A binding site made largely of alanine, valine and leucine, with charged side chains scattered among them, poses a double problem: a partner has to cover the nonpolar surface while accommodating polar groups that would otherwise sit in water. The site here belongs to an actinomycete protein annotated as a transcriptional regulator SbtR-like C-terminal domain-containing protein, and the partner is a 73-residue minibinder. All structures and outcomes below are in silico predictions, with nothing measured.

Target sequence: MKDRGVRDVADAGDLRGLDDVAVGAAGARATAQQGDAWTALVDYLEETMRLQATNRGLRALMCPAGSDYSSVQACRAVVDPCLEQVVELAHRQGTLRPDITARDITYLQVALVGIMDATADAPDAYRRHLALFLDGARLHPAATPAS

Starting binder: SNEVDFARSFAQRIIDNDLKLPGVSKEQIIEMLEALLPALEKFREENPDEEPEEVKEVIEKIEELIKKLKASN

This is the structural model for those sequences.
């Protein structure tokens, strides 16, 4: 019944998506170390959520709320330390609320995937919630703004 | 398994890119590869009957990659 000579493109594309996320996390860490951890965090989240919004198979591989088979622990072993360092650097740079952890960022991604799954007819709906979270998570300078 | 497949794919991507990743330092690549080893060992311990030869092969591949990266300057 199954085609023996053809690797399922969905599986191969899903793994490339995971690789892209892992490379992106490493790049975000590198950018954060150069002094702009906030932008690194935002760019990473925008890209990783975009990849998941356009690839249902990737979403399934990254979802931590499913069975052990829906969350690739080897990928998390690579990604989580990078994200932890980006968050730590954002704290040290004074641009991220000190009570927001890398775990909060991971759960944000789970919640945004939940929005994607629930709003197939509005594929960009998750973007508003991402923006609201980031607005709330950003530390604003204590200076007297020109507002 | 997705665990073994990811680790193999990630290691192969580094090999295919001449031991580099865009915007990522050699030291960071080594750290990422070293993080894979405990994850694969945990997978092996929890799933001893799943792909034991494949897991061993991927672990050895990653260890060889780390050696190559540490030897290159």
């Amino acid at each position: 019944m199954k085609d023996r000579g053809v690797r399922d493109v969905a599986d191969a594309g899903d793994l490339r998506g995971l690789d892209d996320v892992a490379v992106g996390a490493a790049g975000a860490r590198a950018t954060a170390q150069q002094g702009d951890a906030w932008t690194a965090l935002v760019d990473y989240l925008e890209e990783t959520m975009r990849l998941q919004a356009t690839n249902r198979g990737l979403r399934a591989l990254m979802c931590p709320a499913g069975s052990d088979y829906s969350s690739v622990q080897a990928c998390r072993a690579v990604v989580d330390p990078c994200l932890e360092q980006v968050v730590e650097l954002a704290h040290r740079q004074g641009t991220l609320r000190p009570d927001i952890t890398a775990r909060d960022i991971t759960y944000l991604q789970v919640a945004l995937v939940g929005i994607m799954d629930a709003t197939a007819d509005a594929p960009d709906a998750y973007r508003r919630h991402l923006a609201l979270f980031l607005d709330g998570a950003r530390l604003h300078p204590a200076a007297t703004p020109a507002s | 398994s997705n665990e073994v497949d990811f680790a193999r794919s990630f290691a192969q991507r580094i090999i295919d890119n001449d031991l580099k990743l865009p915007g990522v330092s050699k030291e960071q690549i080594i750290e990422m590869l070293e993080a894979l080893l405990p994850a694969l060992e945990k997978f092996r311990e929890e799933n001893p009957d799943e792909e034991p030869e494949e897991v061993k092969e991927v672990i050895e591949k990653i260890e060889e990659l780390i050696k190559k990266l540490k030897a290159s300057n």

In the starting model, the binder's first helix lies against target residues including Leu15, Asp19, Ala22 and Val72. A loop passes target Val23 and Ala26, and the second helix meets target Arg29, Ala30, Ala74 and Val78. Each candidate is built from the best design so far and compared with it.

The first candidate combines V24N in the loop with A35V in the second helix, and is computed to be strongly unfavorable. Binder Val24 rested on target Ala26, whereas the polar asparagine finds no lasting partner. Position 35 only grazes the target, at Ala77 before and Val78 after. Binder Arg13 gains a salt bridge to target Asp19, but binder Ser9 loses its hydrogen bond there. Giving up a nonpolar loop contact may be part of the cost.

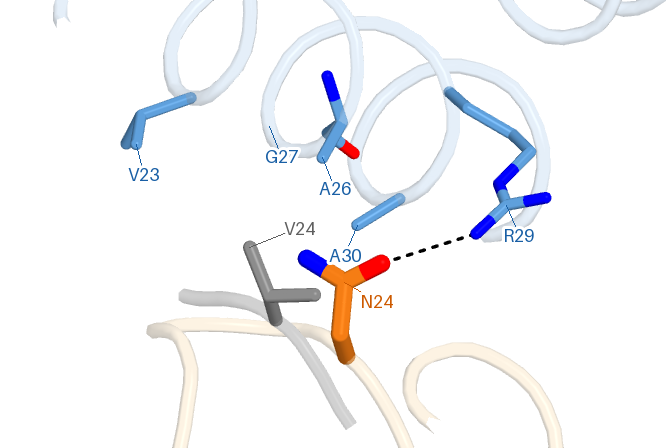
V24N near target Val23, Ala26 and Ala30, with the old side chain gray, the new one orange and target residues blue. Throughout, dashed lines are the polar contacts of just the one model drawn; some don't hold up in repeat predictions, and the text doesn't count them.

With E3W and F10Y, both in the first helix, the modelled interaction gets much weaker. Binder Glu3 lay against target Val72 and Gln73 and hydrogen-bonded to the backbone of Gln73 and Ala74, while binder Phe10 covered target Ala22. Tryptophan cannot accept hydrogen bonds as a carboxylate does, and tyrosine brings a hydroxyl toward a nonpolar spot. The candidate has no reliable placement, so both explanations are inferences.

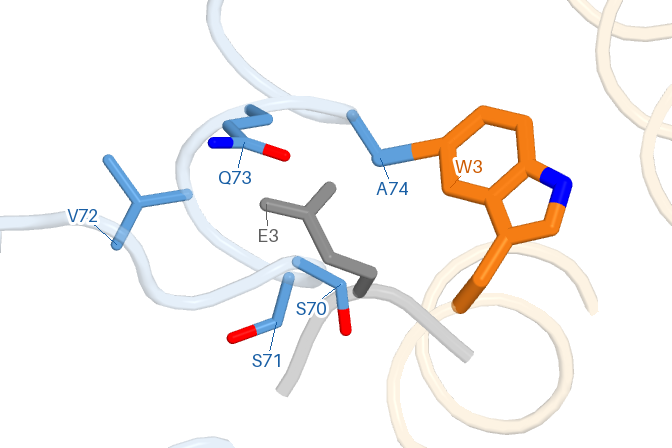
E3W beside target Val72, Gln73 and Ala74.

L21Y in the loop and Q28F in the second helix are predicted to impair binding severely. Binder Leu21 touched target Val23, and binder Gln28 lay on target Ala30 with a hydrogen bond to Gln33. The model cannot settle on a bound arrangement, perhaps because the rings are too bulky for these places.

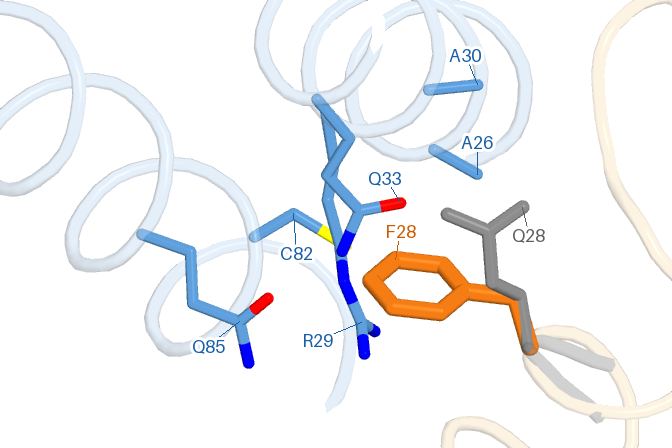
Q28F, laid onto the earlier design's pose, near target Ala26, Arg29, Ala30 and Gln33.

Pairing N2A with F6Y is expected to hurt a great deal. Binder Asn2 touched target Leu61, and binder Phe6 sat among target Leu18, Ala22, Val72, Ala74 and Cys75. The new contacts cannot be read with confidence, but a hydroxyl in that nonpolar pocket would probably shed water without finding a good partner.

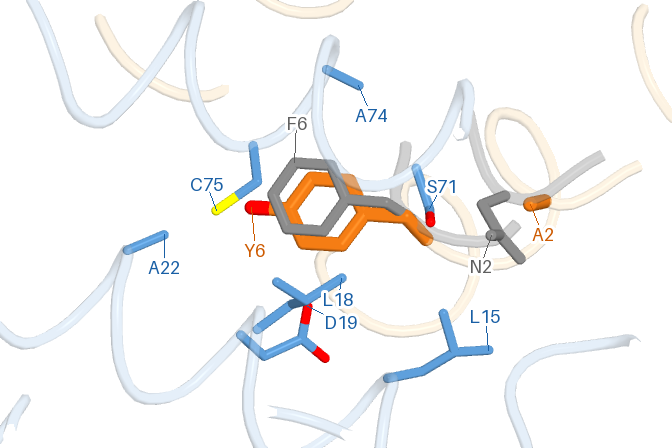
F6Y and N2A, with target Leu15, Leu18, Ala22, Ala74 and Cys75.

When F6Y is joined by L21W, the modelled interface deteriorates sharply. The changes alter the ring in the target's Leu18 pocket and enlarge the loop residue on target Val23, and no dependable complex emerges. Suspicion of binder Tyr6 grows, although it has not been tested alone.

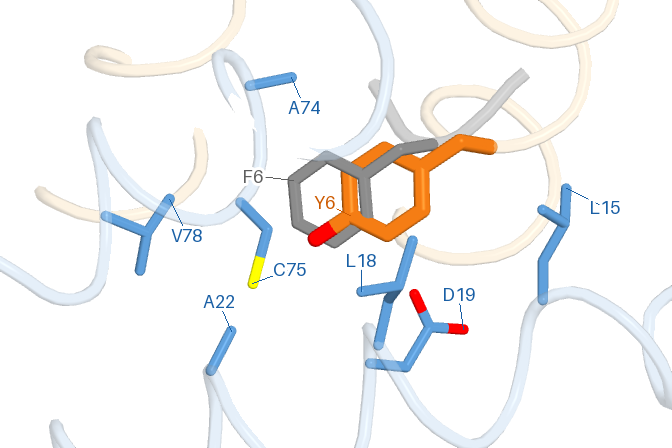
F6Y among target Leu18, Ala22, Ala74 and Cys75.

F10K with M32W is computed to be highly unfavorable. Binder Phe10 covered target Ala22, and binder Met32, in the second helix, reached target Ala26 and Val78. The candidate's position is uncertain. Plausibly, lysine's charge suits the alanine surface poorly, or rigid tryptophan cannot fit where flexible methionine did.

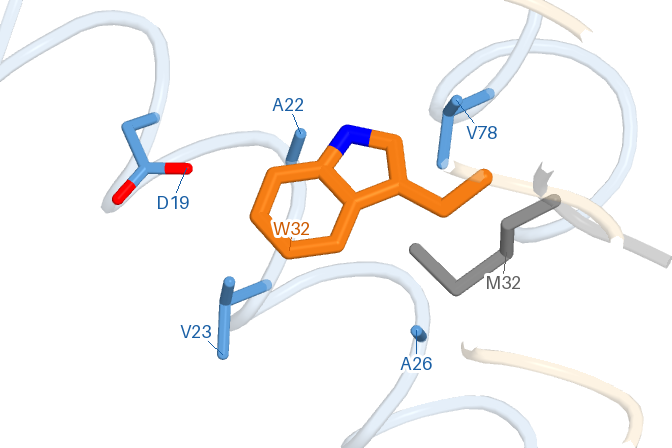
M32W near target Ala22, Ala26 and Val78.

The changes F10L and L21I are predicted to improve binding. Binder Leu10 lies against target Asp19, with a backbone hydrogen bond to it, where phenylalanine lay on Ala22. Binder Ile21 keeps the contact with target Val23. Binder Arg13 also no longer sits close to the like-charged target Arg16. A smaller residue at position 10 may let the helix settle more comfortably, though the changes cannot be credited separately. Both are carried forward in the new best design so far.

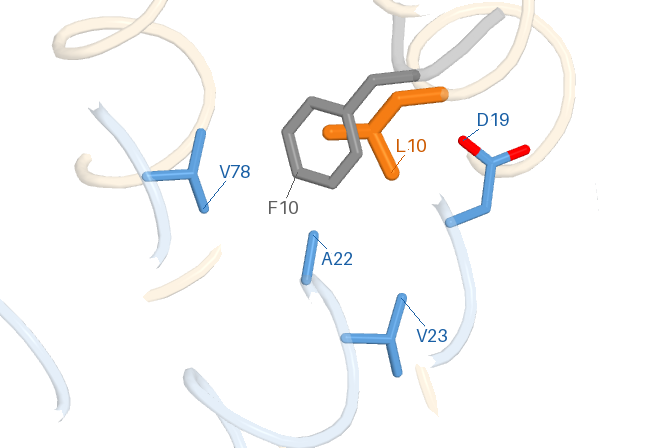
F10L beside target Asp19, Ala22 and Val23.

On this new background, E3P and E46D make the modelled interaction far weaker. Binder Pro3 touches target Ser70, giving up glutamate's contact with Val72 and Gln73 and its hydrogen bonds to the target backbone. Binder Leu10 loses its hydrogen bond too. Position 46, in the second helix, has no sustained target contact either way, which points toward the proline.

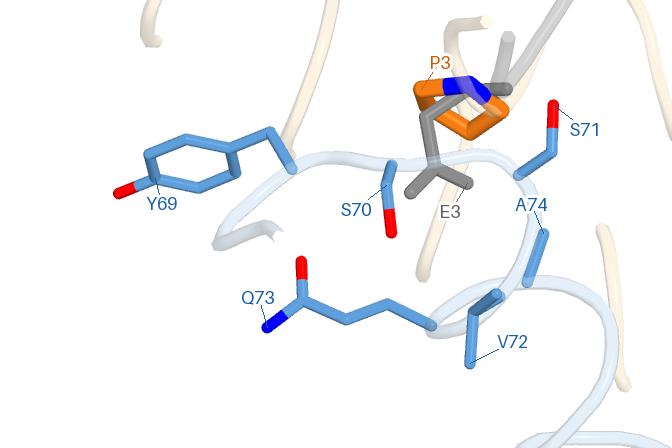
E3P near target Ser70, Val72, Gln73 and Ala74.

E3S together with M32F is expected to hurt considerably. Serine may be too short for binder Glu3's hydrogen bonds, and a stiff ring replaces binder Met32, which in the best design so far fits among target Ala22, Ala26 and Val78. With no trustworthy binding geometry, the cause stays open.

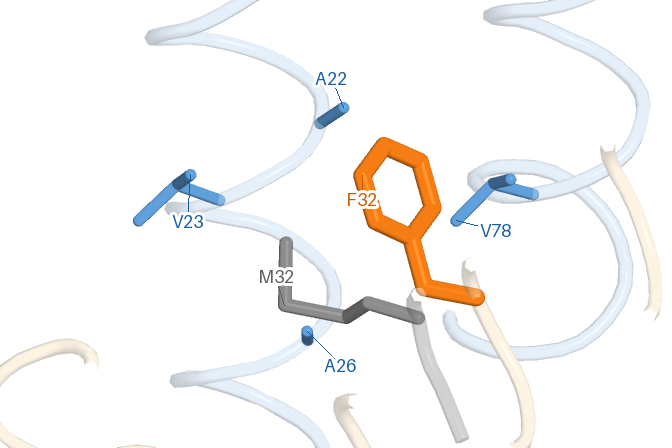
M32F facing target Ala22, Ala26 and Val78.

For R13W and I21K, the prediction is greatly impaired binding. Binder Arg13, in the first helix, lay along target Asp19 and formed a salt bridge with Asp20, which tryptophan cannot do. Lysine puts a charge where binder Ile21 met target Val23. Either mismatch could explain why the model finds no convincing fit.

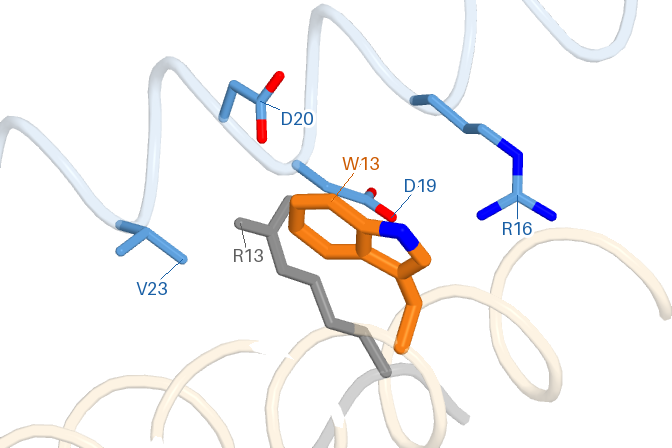
R13W near target Arg16, Asp19, Asp20 and Val23.

The modelled interface deteriorates badly with I21T and A39R. Binder Thr21 still touches target Val23, and binder Arg39, in the second helix, adds target Gln73 to alanine's contact with Ala74. However, binder Glu3 turns toward target Ser70 and loses its hydrogen bond to Ala74, while binder Phe6 trades target Ala22 for Asp19. The long arginine may be crowding the first helix.

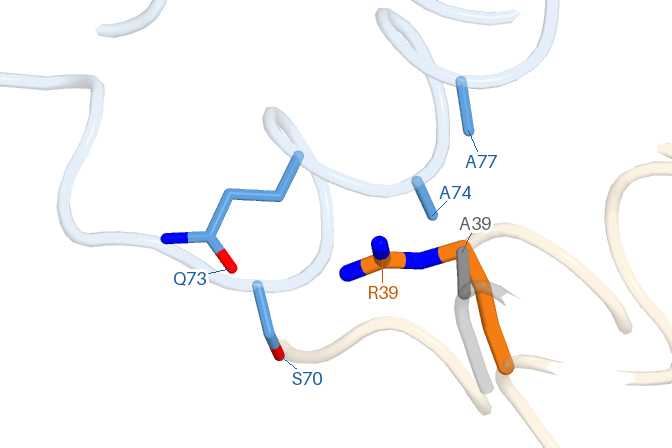
A39R beside target Ser70, Gln73, Ala74 and Ala77.

L10I and M32V are computed to be very unfavorable. Both put β-branched side chains in helices, replacing binder Leu10 on target Asp19 and binder Met32 on target Ala22, Ala26 and Val78. Such branching suits helices less well, and valine lacks methionine's reach, but the placement is too doubtful to confirm either reason.

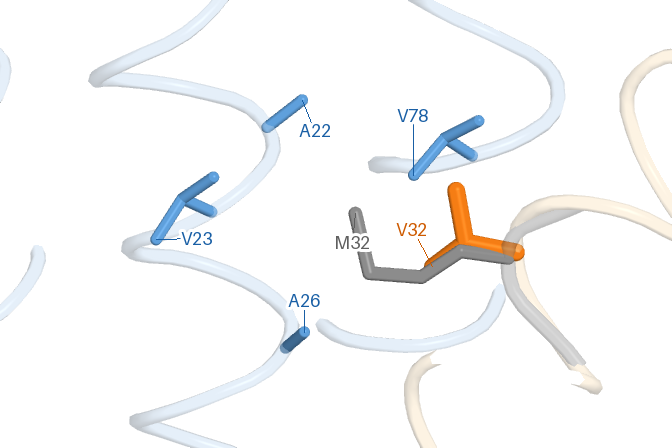
M32V, laid onto the earlier design's pose, near target Ala22, Ala26 and Val78.

E3M with F6Q is predicted to impair binding heavily. Methionine removes the carboxylate that met the target backbone at Gln73 and Ala74, and glutamine puts a polar amide in place of the ring beside target Leu18. No well-defined complex results, consistent with either position needing its original chemistry.

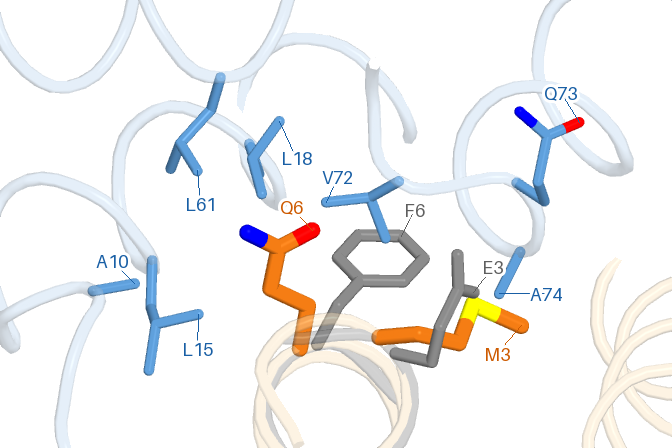
F6Q and E3M, laid onto the earlier design's pose, with target Leu18, Val72, Gln73 and Ala74.

After G23P in the loop and Q28E, the modelled interaction is much weaker. Binder Gly23 skimmed target Ala30, and proline makes no persistent contact. Binder Glu28 only brushes target Arg29, Ala30 and Gln33, losing glutamine's hydrogen bond to Gln33. The whole binder shifts, possibly because proline restricts the loop or because the new charge sits poorly by the alanine.

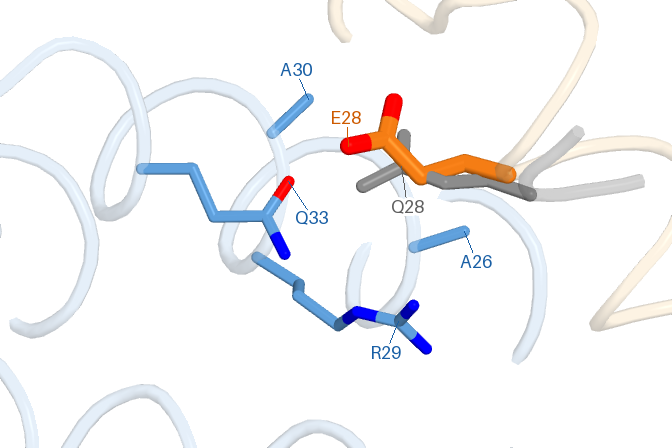
Q28E near target Arg29, Ala30 and Gln33.

E3P, this time with E45K, is expected to hurt. Binder Pro3 again exchanges glutamate's hydrogen bonds for contact with target Ser70, and binder Leu10 again loses its hydrogen bond. Position 45, in the second helix, stays clear of the target. Binder Phe6 picks up target Asp19 and Ser71, which might explain why the setback is smaller than with E46D.

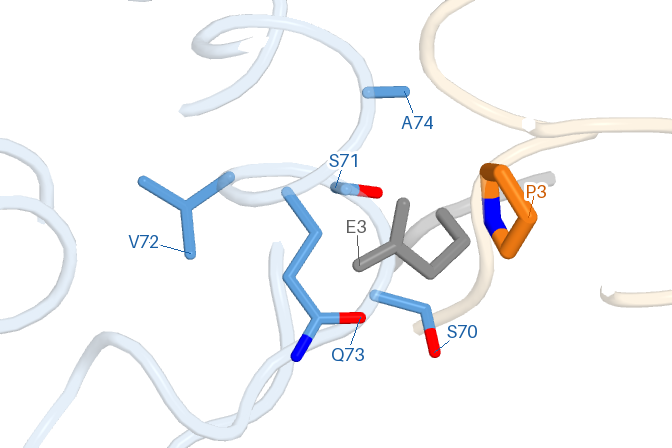
E3P alongside target Ser70, Ser71, Val72 and Gln73.

N2I and D5A, both in the first helix, leave predicted binding about the same. Binder Asn2 made only glancing contacts in the best design so far, whereas isoleucine nestles against target Leu15, Leu18, Leu61 and Val72. Binder Ala5 touches target Leu15 as aspartate did, and binder Leu10 slips off target Asp19. The added nonpolar contact brings no evident gain, and neither change is kept.

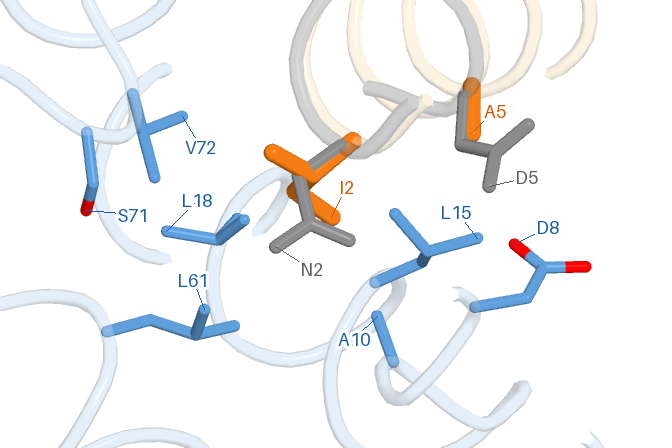
N2I and D5A, with target Leu15, Leu18, Leu61 and Val72.

With V24I and E31A, the modelled interaction is essentially unchanged. Binder Ile24 rests on target Ala26 as valine did. Binder Ala31, in the second helix, gives up glutamate's salt bridge to target Arg29, and binder Leu10 loses its hydrogen bond. The salt bridge may be worth little, unless isoleucine offsets its loss. These changes are also left behind.

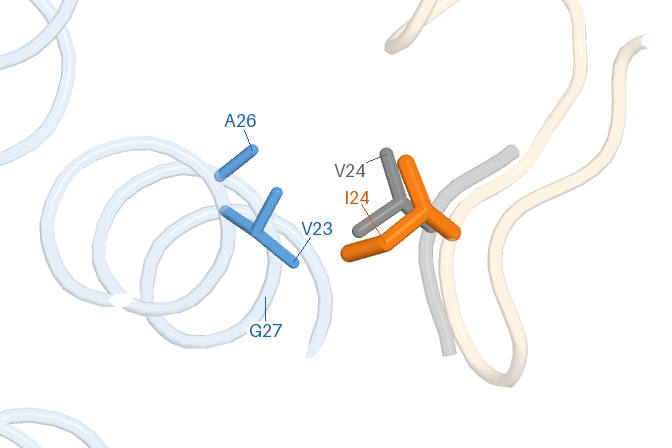
V24I beside target Val23, Ala26 and Gly27.

Combining D5A with Q28I, the modelled interface improves. Binder Ala5 stays on target Leu15. Binder Ile28 forgoes the hydrogen bond to target Gln33 and spreads over Ala26, Arg29 and Ala30. Binder Leu10 moves from target Asp19 to Ala22, and binder Arg13 gains contact with target Val23. A compact nonpolar side chain at position 28 plausibly suits the alanine patch better than a ring or a charge. Since D5A brought no gain alongside N2I, Q28I is the likelier contributor, but it is not isolated. Both changes are kept.

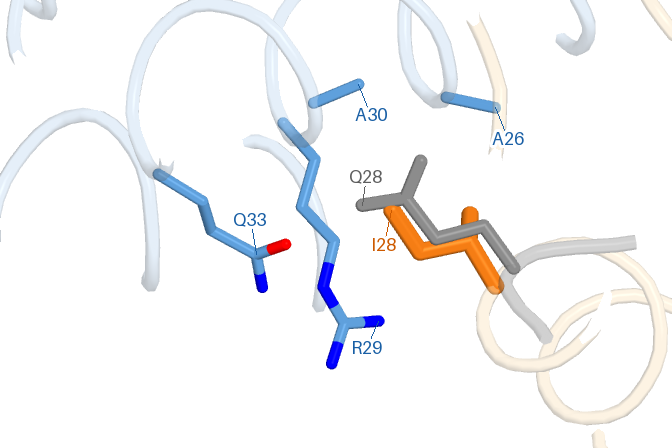
Q28I against target Ala26, Arg29, Ala30 and Gln33.

This candidate is the best overall, carrying D5A, F10L, L21I and Q28I. It is predicted to bind far better than the starting design, and its interface is modelled with confidence.

Final binder: SNEVAFARSLAQRIIDNDLKIPGVSKEIIIEMLEALLPALEKFREENPDEEPEEVKEVIEKIEELIKKLKASN

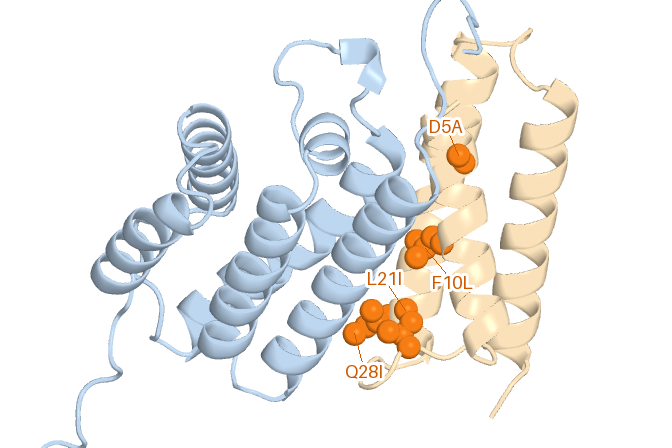
The final complex, with the target pale blue, the binder pale orange and the side chains that differ from the start as orange spheres.

For this target, the predictions favor a closely fitted nonpolar surface with a few well-placed polar groups, although paired changes make each position's role an inference. On the binder's first helix, they favor Phe6 in the pocket formed by target Leu18, Ala22, Val72, Ala74 and Cys75, and Leu10 over target Ala22. They also favor keeping binder Glu3 for the target backbone at Gln73 and Ala74, and binder Ser9 and Arg13 for target Asp19 and Asp20.

Along the target stretch from Val23 to Ala30, the preferred binder residues are medium-sized and aliphatic: Ile21, valine or isoleucine at 24, and Ile28. Flexible Met32 suits the space between target Ala26 and Val78, and small Ala39 suits target Ala74. Binder positions 2, 5 and 31 appear more tolerant. The predictions argue against replacing binder Glu3 or Arg13, adding polar groups at 6, 10, 21 or 24, placing aromatic rings at 21, 28 or 32, shortening 32 to valine, and lengthening 39 to arginine.